A surface crowded with lysines and interrupted by glutamates poses an awkward problem: a binder side chain that complements one charge can easily end up beside another that repels it. This site, on a DUF11 domain-containing protein from Bacilli, lay mostly on strands, with leucines, prolines and the lysines' own hydrocarbon stems offering nonpolar contact.

The target sequence, possibly a single domain of the protein: KPEAIITPEYKNGKIKAEKTVNNPAPKLGEEVEYRITFRNVVEHGKLAKVKIKDELPNSLEFVEGSERAEGDNPKPLHVKVKNGIVLAEYPEITDTKERSIIFKAKV

The starting nanobody (VHH): QVQLVESGGGLVQAGGSLRLSCAASGRTVSDLVTGWFRQAPGKEREFVAAIGSGDGGTYYADSVKGRFTISRDNAKNTVYLQMNSLKPEDTAVYYCAASSEGLWDADDPSEYQYWGQGTQVTVSS

In silico complex, binder last:
Amino acid sequence: KPEAIITPEYKNGKIKAEKTVNNPAPKLGEEVEYRITFRNVVEHGKLAKVKIKDELPNSLEFVEGSERAEGDNPKPLHVKVKNGIVLAEYPEITDTKERSIIFKAKV
Amino acid sequence: QVQLVESGGGLVQAGGSLRLSCAASGRTVSDLVTGWFRQAPGKEREFVAAIGSGDGGTYYADSVKGRFTISRDNAKNTVYLQMNSLKPEDTAVYYCAASSEGLWDADDPSEYQYWGQGTQVTVSS
Repeated sequence: KPEAIITPEYKNGKIKAEKTVNNPAPKLGEEVEYRITFRNVVEHGKLAKVKIKDELPNSLEFVEGSERAEGDNPKPLHVKVKNGIVLAEYPEITDTKERSIIFKAKV
Repeated sequence: QVQLVESGGGLVQAGGSLRLSCAASGRTVSDLVTGWFRQAPGKEREFVAAIGSGDGGTYYADSVKGRFTISRDNAKNTVYLQMNSLKPEDTAVYYCAASSEGLWDADDPSEYQYWGQGTQVTVSS
């Protein structure tokens, strides 16, 4: 099961995060959609260089072009997938609004 | 294969404004993460601002927040840096930089693959 790691460089805030999947028991060859949802839970807190990392296990194949971000500004600078690793960076978050990184994988 | 050409620099009095332009060729600027850096004599190159690819966000160094605005005009394939309330401390050569492969640290110059030649901004007191 994939795990997401969220590492802020500046910690005058605190992250709460959850990773969900739209189908927890997919059959071979099916696509599933993962959602990594997070927010800063400290009112008036500031987080800088928030990096989101999710490594896909060998049994899953990333669906190219499926990666995206949802949520209010700021948006991440980029959502990148390389060598089975999903990575995104938010250089700064200063509110408590929810944001998500979404991507698909094939079993 | 991306070329970046900065323009808009010059001499301006403190409190004044300038708009820098970074014209891109070889790639669509909306596919790039574009940043502005500056370097004063005898100092290391310093991050100023960045704008993400697509509908990505904008980010600023603390020293310019509220005074500078980065923006993109996709029709002209150009990124702008609007600099208001300029101070003598803003005097530097300003460089446009771009990353086509994505990046993890917007303020790290080593993550940008393409660089312009720079445009001089001089702010007199």

Every structure and effect on binding here was computed by a predictive model, not measured. Residues are numbered sequentially along each chain, without an antibody numbering scheme.

At the start, the binder's CDR2 met the target around L77 and the neighboring loops. In CDR3, W104 lay against target K51 and L87, while D105 and D107 formed salt bridges with target K51 and K49, respectively. The binder's framework residue K65 paired with target E92.

## Mutant 1: Y59D and A106M

Y59D replaced a CDR2 tyrosine that rested against target P74, L77, P91 and E92 and hydrogen-bonded to the K75 backbone. A106M enlarged a CDR3 alanine that grazed target L77 and E89. The mutant ranked lower than the start, which remained the working design. It could not be placed reliably on the target. Losing the aromatic ring or crowding position 106 could each have been responsible.

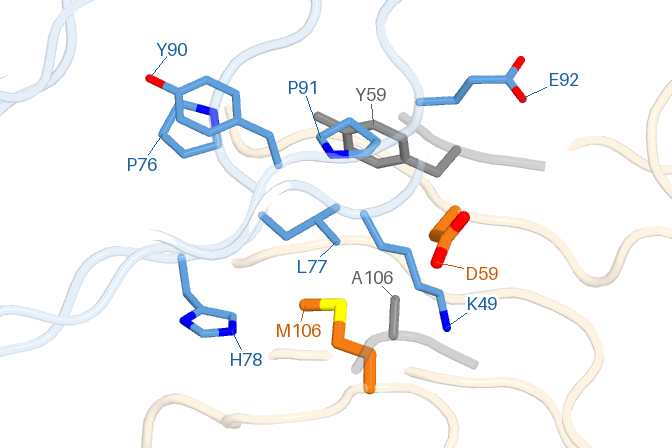
Y59D and A106M near target K49, L77, P91 and E92, with old side chains gray, new ones orange and target residues blue. These views use one predicted model apiece and draw its polar contacts as dashes; only those that persist from model to model count as bonds in the text.

## Mutant 2: G57D and D105Q

G57D added an acid where CDR2 brushed target K75, P76 and L77. D105Q neutralized the CDR3 aspartate that paired with target K51 and made a backbone hydrogen bond to E89, despite their like charges. Predicted affinity decreased, and both edits were dropped. The binding geometry was uncertain, leaving the lost charge pair and the added bulk as possible causes.

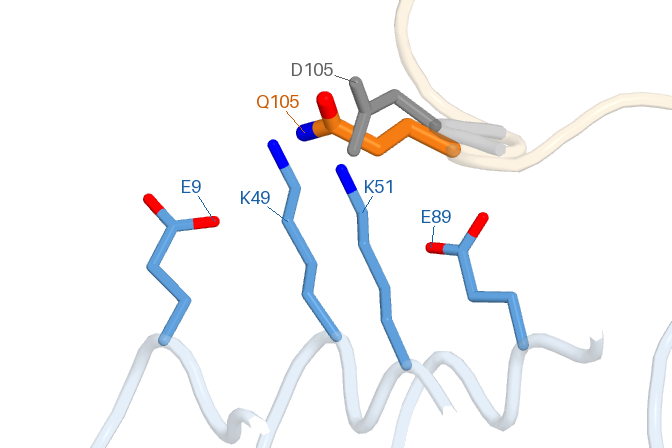
D105Q laid onto the earlier design's pose, with target E9, K49, K51 and E89.

## Mutant 3: S53M and Y59R

Both edits fell in CDR2. S53 had shared a backbone hydrogen bond with target L77, and Y59 had lain across target P74, L77, P91 and E92. This mutant far outperformed the start in silico and became the working design.

M53 kept the backbone bond and reached target H78 and K80, while R59 lay along target K49 despite their shared positive charge. Binder G57 gained a backbone pairing with target K75, and the backbone bond to target E89 passed from binder D105 to A106. Added packing and a resettled interface probably helped, but neither edit could take the credit alone.

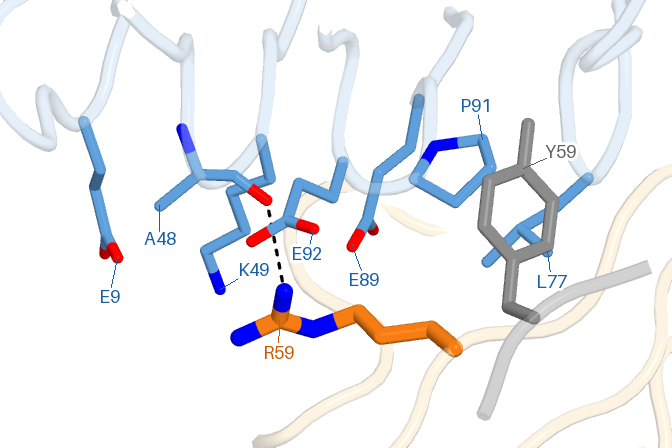
Y59R among target A48, K49, L77, E89 and P91.

## Mutant 4: G57E

G57E put a glutamate at the CDR2 glycine whose backbone now bonded to that of target K75. The mutant scored far below the working design and had no dependable placement. An acid might seem suited to a lysine-rich neighborhood, but the backbone pairing may have required glycine's small size or flexibility.

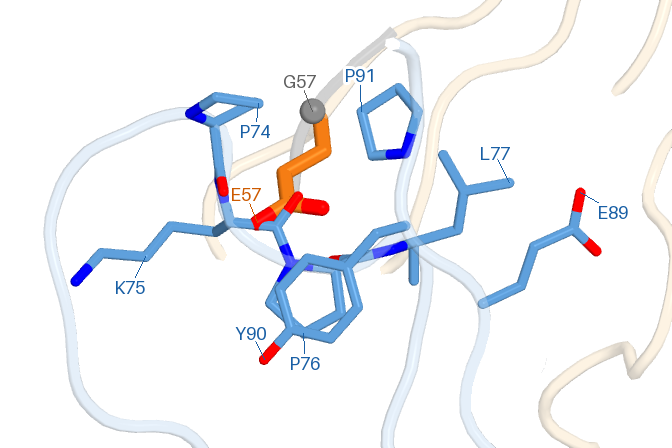
G57E laid onto the earlier design's pose, near target K75, P76, L77 and P91.

## Mutant 5: G102Q

In CDR3, G102Q replaced a glycine in glancing contact with target H78, K80, K82 and L87. Predicted affinity decreased sharply. No convincing complex emerged, perhaps because the loop passed too close to the target's strands to accommodate glutamine.

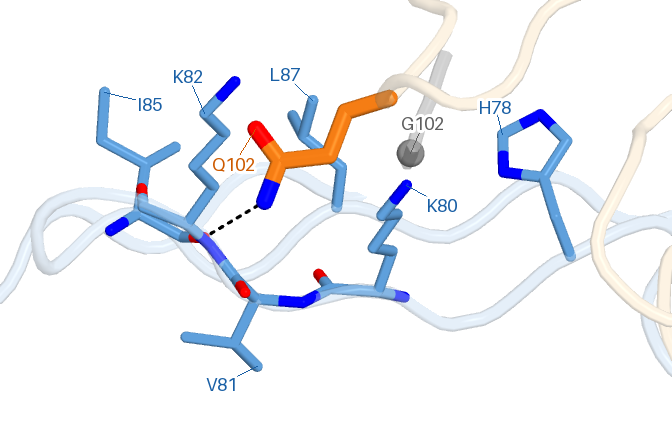
G102Q beside target H78, K80, K82 and L87.

## Mutant 6: G52T

G52T introduced a branched side chain at a CDR2 glycine that only skimmed target L77. The mutant ranked far lower, and its position on the target was unresolved. Threonine may have distorted the loop just before binder M53.

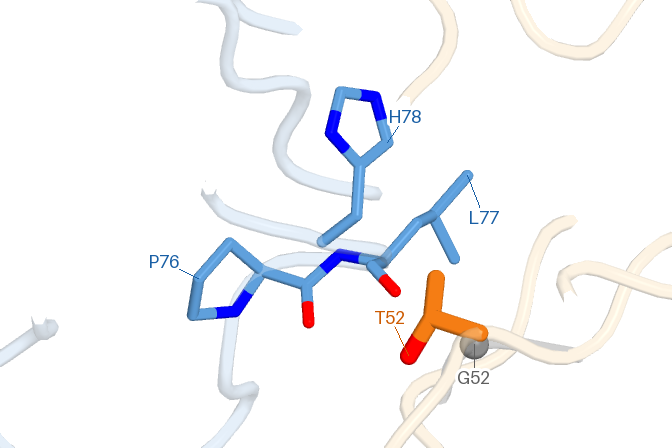
G52T laid onto the earlier design's pose, with target P76, L77 and H78.

## Mutant 7: A106Y and Q113N

Within CDR3, A106Y enlarged the alanine that made a backbone hydrogen bond to target E89, and Q113N changed a residue with no lasting target contact. Together they underperformed heavily in silico, without a trustworthy bound arrangement. Crowding by the tyrosine was plausible, although its effect could not be separated from that of Q113N.

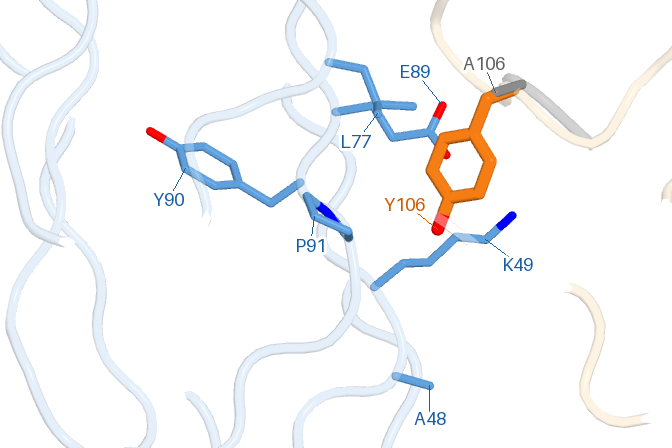
A106Y laid onto the earlier design's pose, near target K49, L77, E89 and P91.

## Mutant 8: G52S

G52S placed a small polar side chain at the CDR2 glycine bordering target L77. It scored far below the working design and gave no reliable binding geometry. Since serine fared like threonine, branching alone was an unlikely explanation. The loop probably needed a backbone shape or tight fit that glycine allowed.

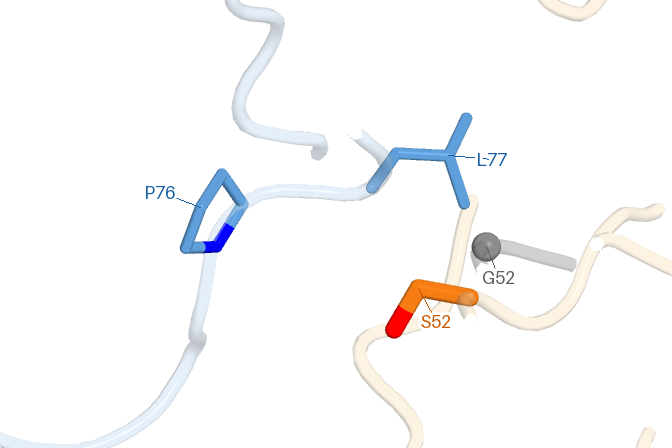
G52S next to target P76 and L77.

## Mutant 9: E101W

E101W put a large aromatic residue in place of the CDR3 glutamate that leaned on target K82 and formed a salt bridge with it. A large decrease in predicted affinity followed. The new contacts could not be established, but tryptophan cannot supply that charge pair, and its bulk may also have disturbed the loop.

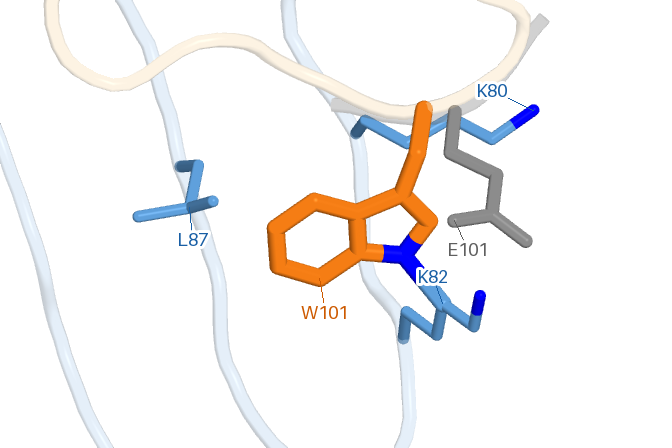
E101W with target K80, K82 and L87.

## Mutant 10: L32F

L32F exchanged one hydrophobic residue for another in CDR1, where the leucine had no consistent contact with the target. The mutant ranked higher and became the working design, now carrying L32F, S53M and Y59R. F32 had no consistent target contact either, so the contacts did not explain the gain. Better packing within the nanobody was one possibility.

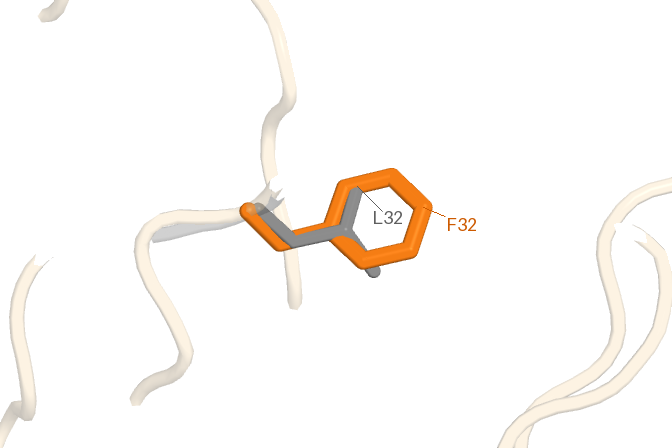
L32F, with no target residue close enough to be drawn.

## Mutant 11: S99D

S99D added a negative charge at a CDR3 serine that did not steadily engage the target. Predicted affinity was essentially unchanged, and the edit was not kept. D99 found no regular partner, while binder E101 lost its packing and salt bridge with target K82. This suggested that the bridge was dispensable or its loss offset, and that E101W had done more than remove it.

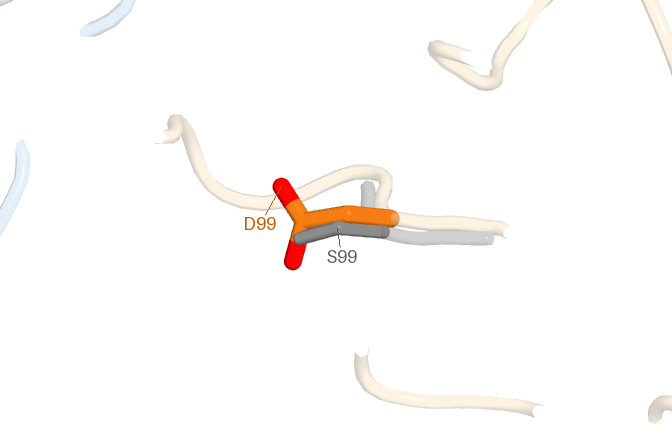
S99D, with no target residue near enough to show.

## Mutant 12: G57W

G57W installed the largest side chain at the CDR2 glycine paired with the target K75 backbone. The mutant underperformed the working design by a wide margin in silico, and how it would sit remained unclear. An aromatic residue had now fared as poorly as glutamate, which pointed to size or backbone geometry more than charge.

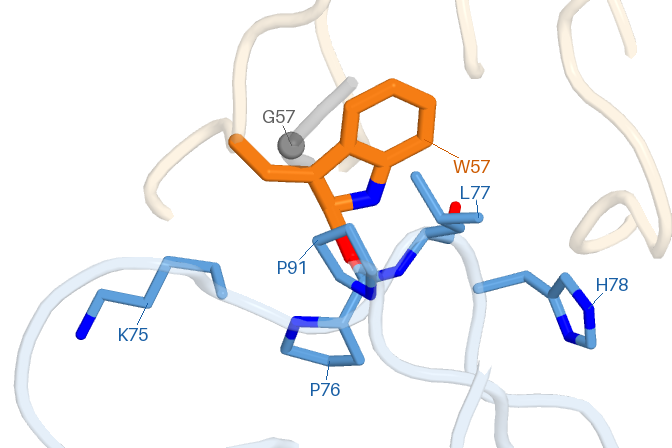
G57W near target K75, P76, L77, H78 and P91.

## Mutant 13: G57T

G57T put a more compact residue at the same glycine opposite target K75. It ranked far lower. T57 hydrogen-bonded to the K75 backbone and touched target K75, L77 and P91, but the backbone-to-backbone pairing was gone. Binder V33 also lost contact with target L77, and binder D62 lost its salt bridge with target K11. Even a modest side chain apparently shifted the wider interface.

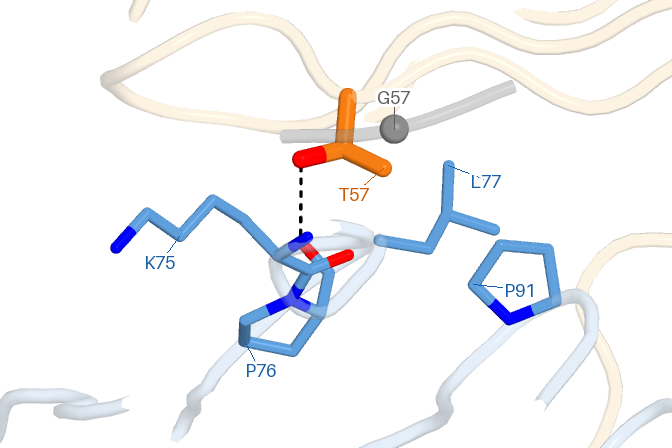
G57T with target K75, P76, L77 and P91.

## Mutant 14: G56M

G56M changed the adjacent CDR2 glycine, which lightly touched target K75 and P76. Predicted affinity decreased steeply. M56 spread over target P76, L77, H78 and V79, and the backbone bond from binder G57 moved from target K75 to P76. Binder R59 gained contact with target L77 and a salt bridge with E89, but lost its hydrogen bond to the target A48 backbone. The added contacts seemingly did not compensate for displacing the loop.

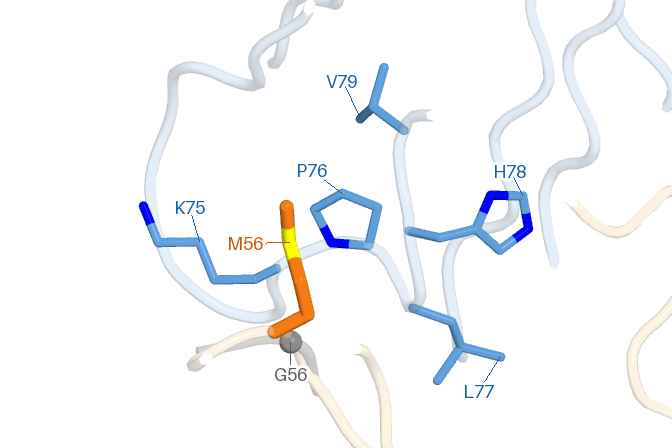
G56M alongside target K75 through V79.

## Mutant 15: D105L

In the working design, CDR3 residue D105 formed salt bridges with target K49 and K51, close to E89. D105L replaced it with a nonpolar residue of similar shape. The mutant scored far below the working design and could not be positioned with confidence. Consistent with the mutant containing D105Q, attraction to the lysines probably outweighed any repulsion from the glutamate.

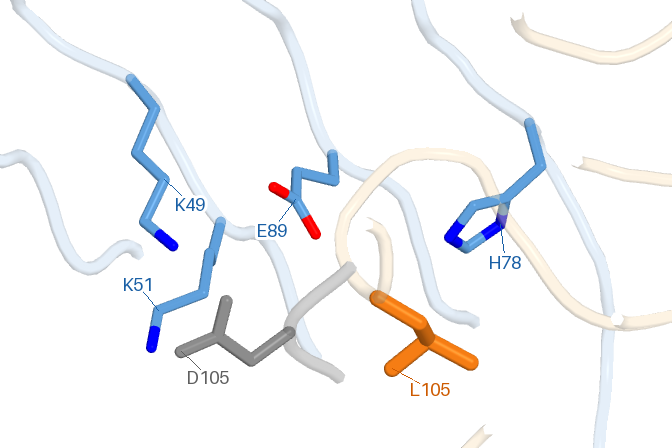
D105L laid onto the earlier design's pose, with target K49, K51, H78 and E89.

## Mutant 16: M53V

M53V shortened the CDR2 methionine that lay against target H78 and K80 and shared a backbone bond with L77. The mutant underperformed in silico. V53 preserved the bond but lost the side-chain packing, and binder R59 traded its bond to target A48 for a salt bridge with E89. Methionine's reach therefore seemed to matter, beyond its hydrophobicity.

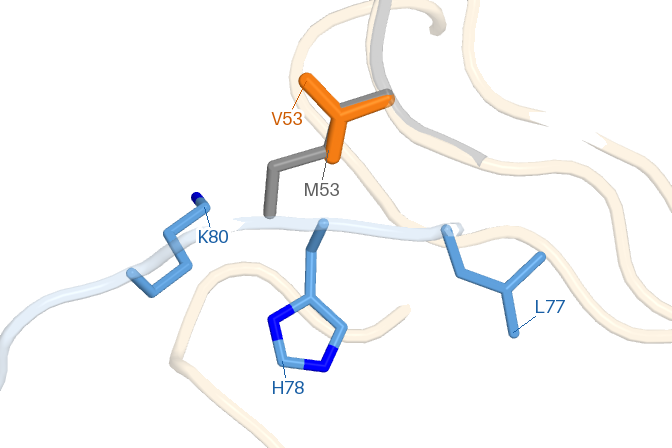
M53V beside target L77, H78 and K80.

## Mutant 17: S100T

S100T added a methyl group to a CDR3 serine in faint contact with target K80. Predicted affinity decreased greatly. T100 made a backbone hydrogen bond to K80, binder R59 lost its bond to target A48, and binder D107 no longer sat near target E89. These changes did not readily explain so large a drop, though branching may have altered the loop's shape.

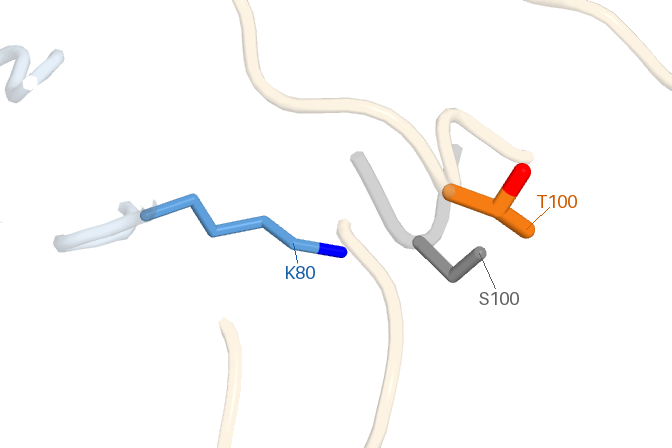
S100T next to target K80.

## Mutant 18: M53T and R59Y

M53T removed the methionine that reached target H78 and K80. R59Y restored the original tyrosine in place of the arginine contacting target A48 and K49. The pair ranked far lower than the working design.

T53 hydrogen-bonded to the target L77 backbone but lacked methionine's packing, and Y59 returned to target P74, K75, L77 and P91. Binder W104 regained target L87, while binder G57 and D62 lost their links to target K75 and K11. The interface appeared to slip back toward its starting arrangement, with neither edit isolated as the cause.

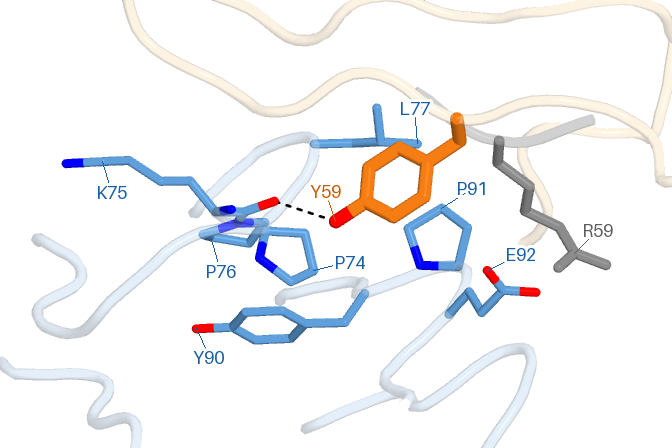
R59Y among target P74, K75, L77, P91 and E92.

## What the predictions favored

The best design carried L32F, S53M and Y59R. It ranked far higher than the start, and its interface was predicted with moderate confidence.

Its sequence: QVQLVESGGGLVQAGGSLRLSCAASGRTVSDFVTGWFRQAPGKEREFVAAIGMGDGGTRYADSVKGRFTISRDNAKNTVYLQMNSLKPEDTAVYYCAASSEGLWDADDPSEYQYWGQGTQVTVSS

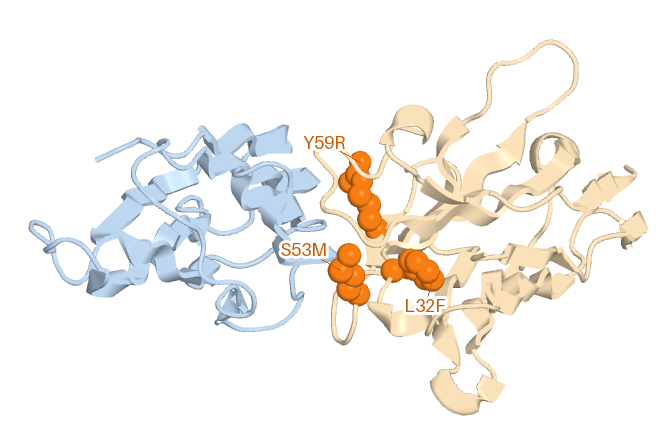
The whole final complex, with the target pale blue, the binder pale orange and side chains that differ from the start as orange spheres.

In CDR2, the predictions favored backbone pairing from binder positions 53 and 57 to target L77 and K75. They preferred a long, flexible, nonpolar side chain at 53 to reach target H78 and K80, together with arginine at 59 beside target A48 and K49. In CDR1, V33 covered target L77 and H78, and phenylalanine was preferred to leucine at 32, probably for an indirect reason.

In CDR3, the favored design met lysines with acids. D105, facing target K49 and K51, had the clearest support, while D107 paired with target K49 and E101 with target K82. Binder W104 lay across target T7, K51, I52 and K53, and binder L103 and A106 made backbone hydrogen bonds to target H78 and E89. Framework D62 and K65 added salt bridges with target K11 and E92. Binder positions 33, 62, 65, 103, 104 and 107 were never varied, so their preferences remained untested.

The predictions disfavored replacing the binder's glycines at 52, 56, 57 and 102, removing the charge at 105, or introducing threonine at 100 or tryptophan at 101. Bulk at 106 was also suspect, though it was tested only alongside other edits. Light contact seldom meant spare room: the predictions favored keeping those loop residues small, even when a larger side chain made new contacts of its own.